The starting design is a 70-residue minibinder that lays two helices across the strands and neighbouring loops of its target, a DUF3304 domain-containing protein from Pseudomonadaceae. All structures and outcomes here are model predictions, not experimental results.

Target sequence: MAFQSLGDRWRSLTGSQKIFLKLLGWGLPVAAYFIWQYSRMPGAMLYVHNQTDRPIFSYFVNDNWGGNATANGGGGATCCWRIEGKTLKVDWIKSRTGAQARQGIKQETLSIEIPNPPRQPSDRYLHVHFFPGDQVRLAWSANLDTPYENLKEAPTVQATKDREAQSR

Starting design: DYKSFVKLSKLMVKMIEEDGFNDSKEYILRAIKGNMQQLYAEIVKHGGKNPELLAAYARLEKLREEVKSQ

Predicted starting complex, target first:
């Protein structure tokens, strides 16, 4: 039997073979890193739509801050987040108006995990919609348009998937 | 647009002053941090010289310390 250590095989190589293997050993990991980085989805903005009578003091998607929203209104957009994963965690604080506070309504802190809806590389906005009954719907889009515009109540899961597909 | 982040910071201060948010101190601090991070990114983008951004950041910084001290 013949034993040849890795060092012995290295010493038997020609100069050009050594250069080729060094380029391959270095170049492959570097190329893999850049291909992986290039293939990742770009950063995104969070944009909120509050279709409830309760103000949203604050919300987060995967711990990225999305801002706040008035009752039956929107807030601003926040930027620039890398929002990835099979599911997204949405945390929020429901506040109340002055009138609601006088009625004894309290702040509520809520959390839900939602399947990440389909995203195209051109989709730079993740729309976060809050509906009555603590229902949350997510949609990726390239602009400020959303499939859930002007809805008063959350669509069903199947209708959500159909609306997401049509918004593409 | 940096003005939207300034608007959000003013709304955050107003909500905390009106509501008191005593029940969720940790969540309030998370929210202040998020707003400050957005303002800081805009401050850097504008060369550290925009007085409106600097004032909004300083106001939130003061608010954060007030909340921590409760």
């Amino acid at each position: 039997m013949a034993f040849q250590s890795l060092g012995d095989r290295w010493r038997s190589l020609t100069g050009s073979q050594k250069i080729f293997l060094k380029l391959l050993g270095w170049g492959l990991p570097v190329a893999a890193y850049f291909i992986w980085q290039y293939s990742r989805m770009p950063g995104a903005m969070l944009y909120v739509h509050n279709q409830t009578d309760r103000p949203i003091f604050s919300y987060f998607v995967n711990d990225n801050w999305g801002g706040n929203a008035t009752a039956n209104g929107g807030g601003g957009a926040t930027c620039c987040w890398r929002i990835e994963g099979k599911t997204l965690k949405v945390d929020w604080i429901k506040s109340r108006t002055g009138a609601q506070a006088r009625q004894g309504i309290k702040q509520e802190t809520l959390s839900i995990e939602i399947p990440n809806p389909p995203r195209q590389p051109s989709d730079r906005y993740l729309h976060v919609h809050f509906f009555p009954g603590d229902q949350v719907r997510l949609a990726w889009s390239a602009n400020l348009d959303t499939p859930y515009e002007n809805l008063k109540e959350a669509p069903t899961v199947q209708a959500t998937k159909d609306r997401e597909a049509q918004s593409r | 647009d940096y003005k939207s982040f300034v608007k959000l910071s003013k709304l955050m201060v107003k909500m905390i002053e009106e509501d008191g948010f005593n029940d969720s101190k940790e969540y309030i601090l998370r929210a202040i941090k998020g707003n400050m991070q957005q303002l800081y990114a805009e401050i850097v983008k504008h060369g550290g010289k925009n007085p409106e951004l600097l004032a909004a950041y300083a106001r939130l910084e003061k608010l954060r310390e007030e909340v921590k001290s409760q």

The binder's M12, M15, I16, F21, I28 and A31 gather around target F57, while its L8, M12, N35 and Q38 meet target W65. Both of these aromatic target residues lie in strands. Each design below is made from, and compared with, the working design, which is initially this starting sequence.

L11H changes a leucine in the binder's first helix that rests against target N68. The design ranks lower and is set aside. It cannot be placed reliably on the target, so one can only infer that a polar ring fits here less well than an aliphatic side chain.

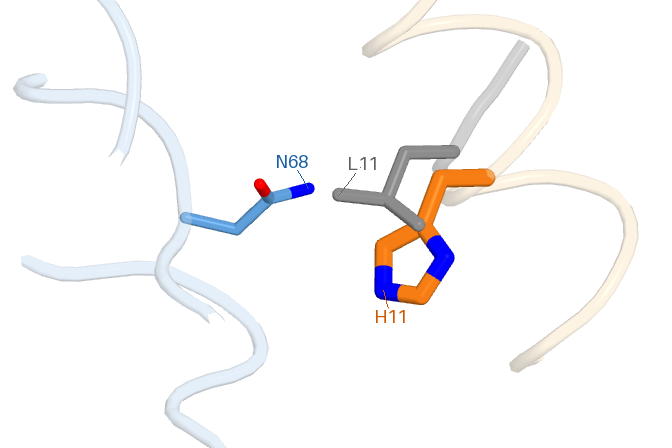
L11H beside target N68, with the old side chain in gray, the new one in orange and the target in blue. The close-ups each come from a single predicted structure, whose polar contacts are dashed; the description keeps to bonds found in a majority of the models.

N35Y replaces a second-helix asparagine that touches target W65. The result is expected to be a much weaker binder. No dependable binding arrangement emerges, perhaps because a large, rigid ring has too little room beside the tryptophan.

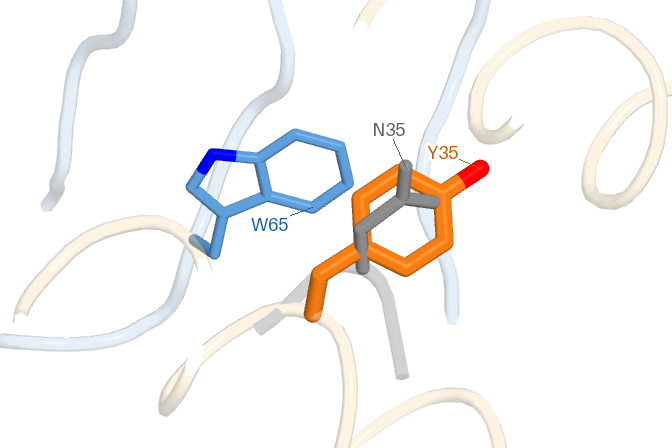
N35Y with target W65.

M15L alters a first-helix methionine lying against target F57. The substitution is predicted to be neutral and is not kept. Leucine still meets F57, although binder A31 loses its contact with that ring. Either hydrophobic side chain seems adequate at position 15.

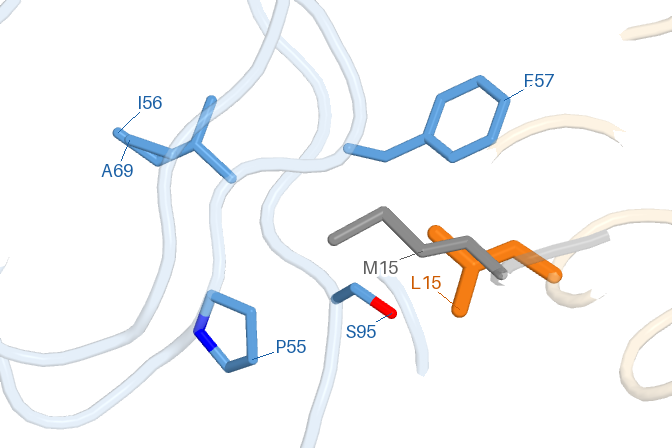
M15L among target P55, I56, F57, A69 and S95.

A41V enlarges a second-helix alanine that has no consistent contact with the target. The ranking is essentially unchanged, and alanine stays. Valine finds no partner either, which probably explains the indifference.

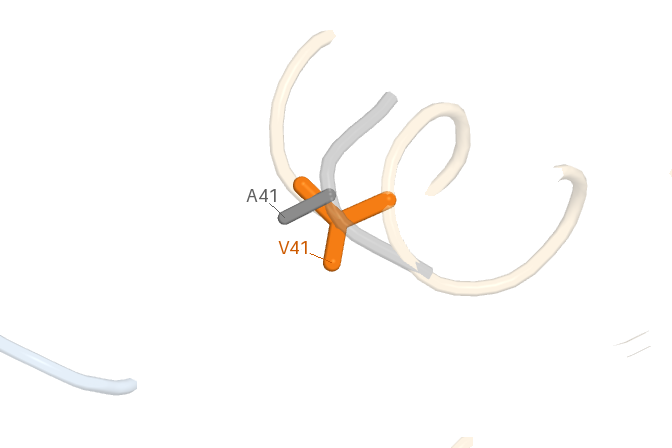
A41V, with no target residue near enough to show.

N35L puts a hydrophobic residue of similar size in place of the asparagine beside target W65. This design ranks about level with the working design and is not adopted. Leucine keeps the W65 contact, suggesting that the amide is dispensable. Elsewhere, binder L8 gains target N68, while binder M12 leaves W65, D19 loses its hydrogen bond to target S95, and R30 loses its salt bridge to target D91.

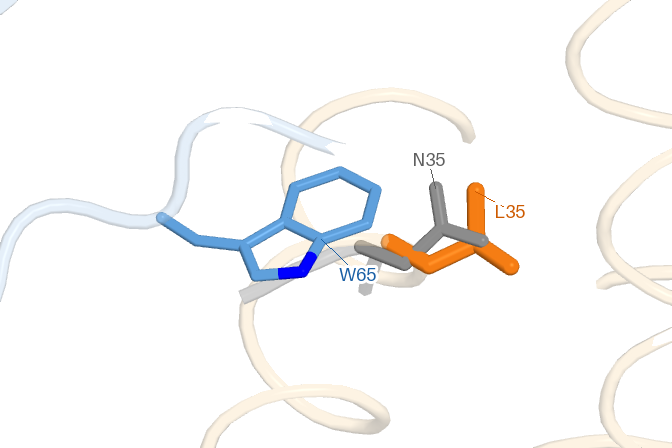
N35L with target W65.

F21Y adds a hydroxyl to a binder loop residue that touches target F57 and Q107. The predicted effect is neutral, so phenylalanine remains. The tyrosine makes no lasting target contact, which implies that the original contacts contribute little.

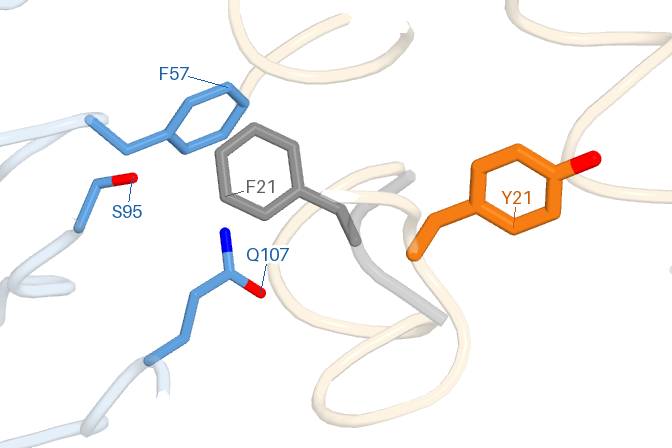
F21Y near target F57, S95 and Q107.

Y27T removes a second-helix ring that spreads over target F60, D91, W92, I93 and T109. The design is expected to bind about as well as before, and tyrosine is retained. Threonine reaches only I93. The contacts do not explain why so much can be lost at no evident cost.

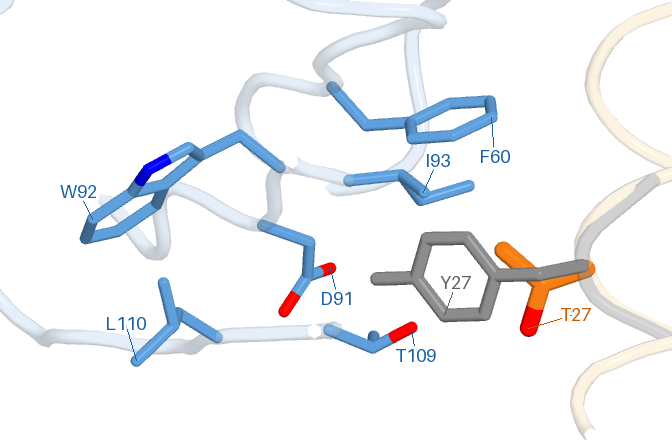
Y27T with target F60, D91, W92, I93, T109 and L110.

A31W exchanges a second-helix alanine, which sits against target F57, for tryptophan. It is predicted to be strongly deleterious, and the modelled complex becomes uncertain. The helix probably approaches the target so closely here that a methyl group fits but an indole ring cannot.

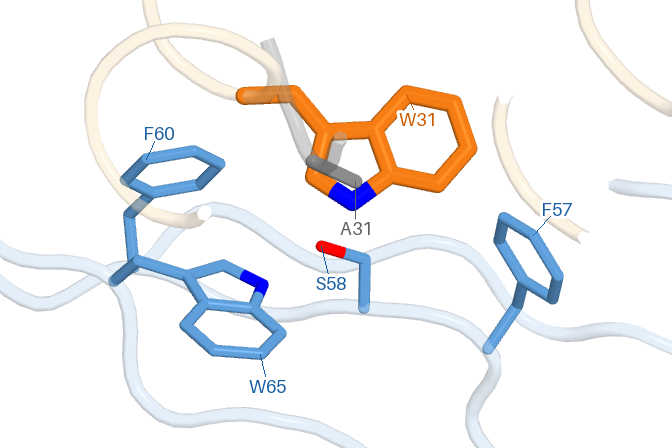
A31W among target F57, S58, F60 and W65.

N35T returns to the binder asparagine that contacts target W65. This design ranks lower, leaving the starting sequence in place. There is no trustworthy placement to inspect, but threonine is shorter than asparagine or leucine and may reach the tryptophan poorly.

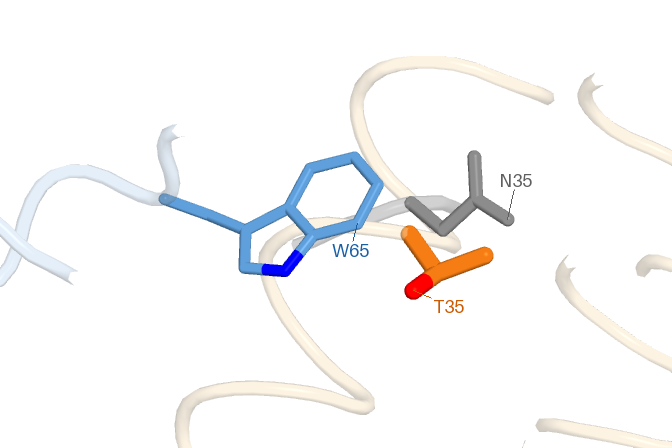
N35T with target W65.

L8M swaps a first-helix leucine touching target W65 for a longer, unbranched side chain. The result is expected to be a much stronger binder and becomes the working design. Methionine keeps W65 and also meets target G67, N68 and G76, with a backbone hydrogen bond to N68. Glycines leave the main chain exposed, and a flexible methionine can plausibly settle along that surface better than leucine does.

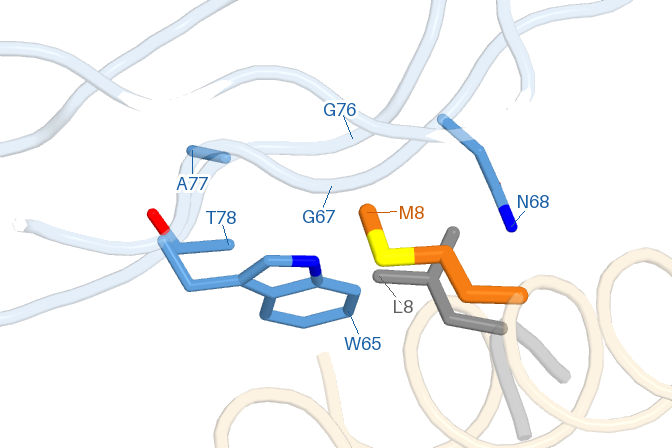
L8M with target W65, G67, N68, G76, A77 and T78.

D23Y, made on the L8M background, replaces a binder loop aspartate that has no stable target partner. The substitution is predicted to be beneficial, and the working design becomes L8M+D23Y. Tyrosine lies against target F57, I93 and Q107, and Q107 now forms a hydrogen bond with binder D19 instead of binder S24. The gain likely comes from covering more of the hydrophobic patch around F57.

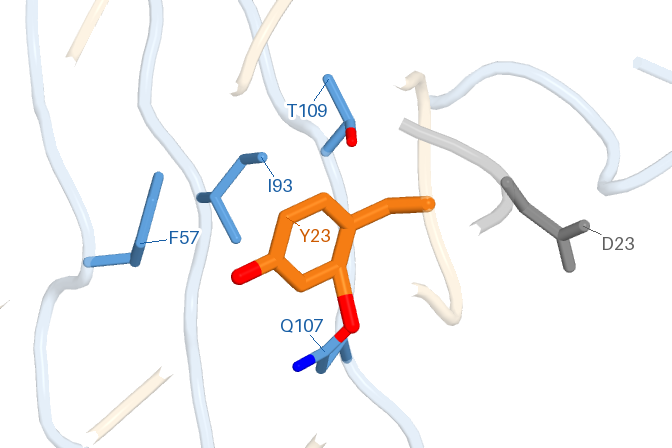
D23Y with target F57, I93, Q107 and T109.

N35M lengthens the binder side chain next to target W65. Its rank hardly moves, and it is not carried forward. Methionine maintains the W65 contact. Binder D19 and Y23 gain hydrogen bonds to target Q107, while binder F5, M8 and M12 lose touch with target T78, G67 and F57, respectively. These shifts may offset one another.

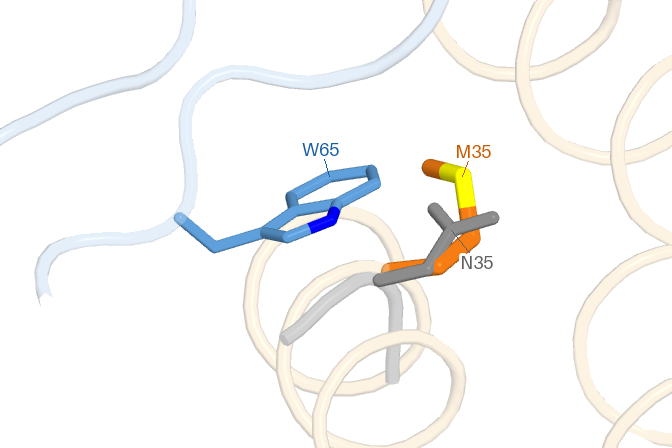
N35M with target W65.

E18N removes a negative charge from a first-helix position with no regular target contact. The prediction is neutral, and glutamate stays. Asparagine also remains out of contact, and although binder D19 no longer rests against target R96, that loss appears to matter little.

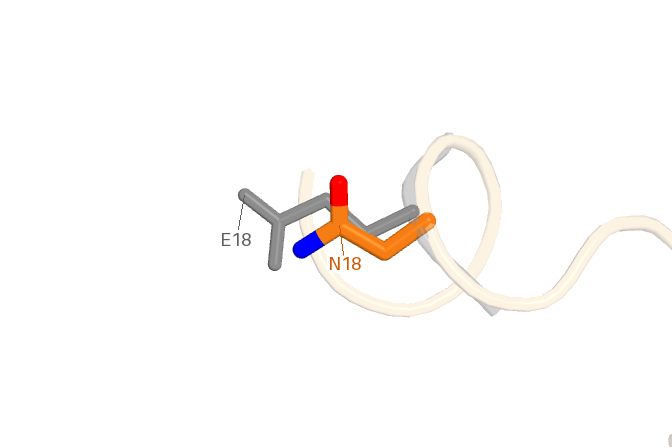
E18N, with no target residue close enough to draw.

R30E reverses the charge of a second-helix arginine that leans on target F60 and forms salt bridges with target D63 and D91. The design ranks far lower. Its position on the target is unresolved, but the likely cause is electrostatic: glutamate would give up the salt bridges and face carboxylates that repel it.

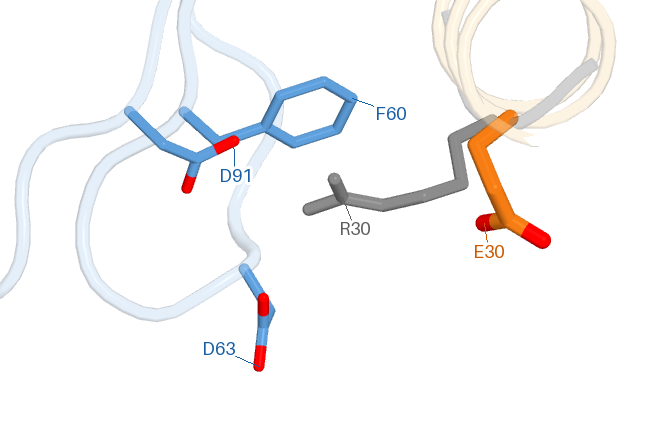
R30E laid onto the working design's pose, with target F60, D63 and D91.

N35I introduces a branched hydrophobic residue where the binder's asparagine meets target W65. It is predicted to be neutral and is not kept. Isoleucine still touches W65, while binder M8 loses target G67 and T78. Isoleucine and threonine both branch at the beta carbon, so branching alone seems unlikely to explain the earlier result with threonine.

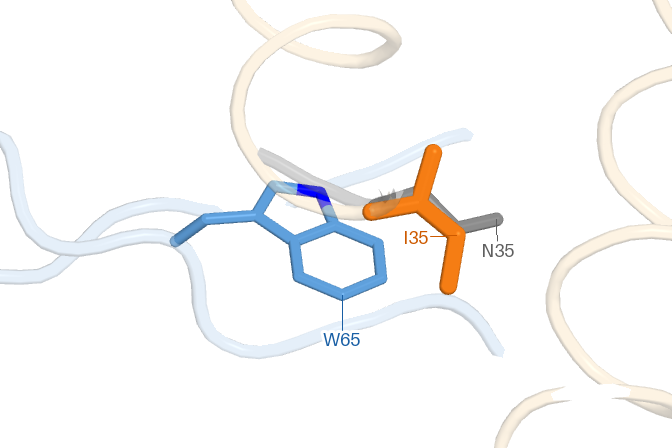
N35I with target W65.

D19K changes a first-helix aspartate that, in the working design, sits against target R96 and Q107, forms a salt bridge with R96, and hydrogen bonds to target S95 and Q107. A much weaker binder is expected. Lysine contacts target R96 and T97 and makes a backbone hydrogen bond to R96, but the salt bridge and the earlier hydrogen bonds are gone. Placing a positive charge beside arginine probably adds to the penalty.

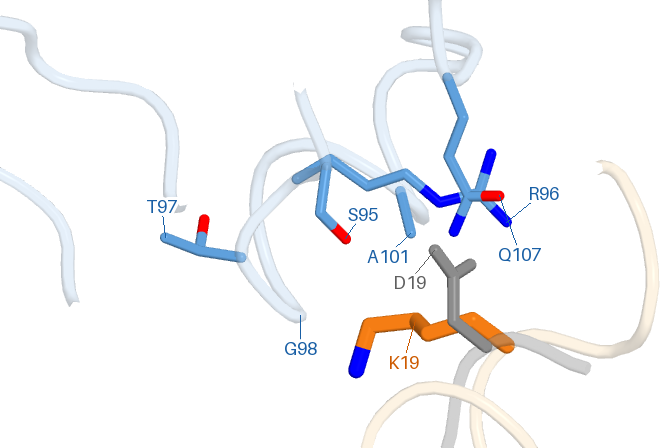
D19K with target S95, R96, T97, G98, A101 and Q107.

The best design overall is L8M+D23Y, which ranks far higher than the start and has a confidently predicted interface.

Final sequence: DYKSFVKMSKLMVKMIEEDGFNYSKEYILRAIKGNMQQLYAEIVKHGGKNPELLAAYARLEKLREEVKSQ

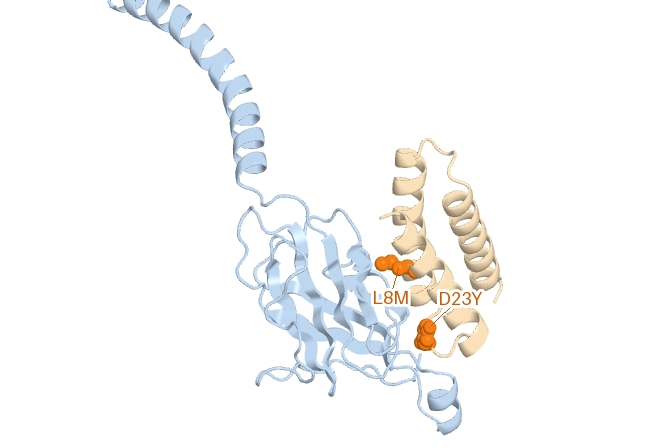
The whole final complex, with the target in pale blue, the binder in pale orange and the L8M+D23Y side chains as orange spheres.

Against this target, the predictions favor hydrophobic cover for F57 and W65, flanked by matching charges. Binder M12, M15, I16, I28 and A31 surround target F57, and a tyrosine at binder position 23 extends that cover toward target I93 and Q107. Near target W65, they prefer a flexible methionine at binder position 8, which reaches the surface around target G67 and G76. Binder Q38 also contacts W65 and hydrogen bonds to the backbone of target C79, though no substitution tests its importance.

The favored charges are arginine at binder position 30, facing target D63 and D91, and aspartate at position 19, facing target R96. Reversing either is predicted to be very costly. Elsewhere on the binder, the predictions favor small alanine over tryptophan at 31 and leucine over histidine at 11. Position 35 accepts asparagine, leucine, methionine or isoleucine, but threonine and especially tyrosine are best avoided. Positions 15, 18, 21, 27 and 41 tolerate the substitutions tried, and position 27 in particular shows that a broad modelled contact need not mean a large contribution to predicted binding.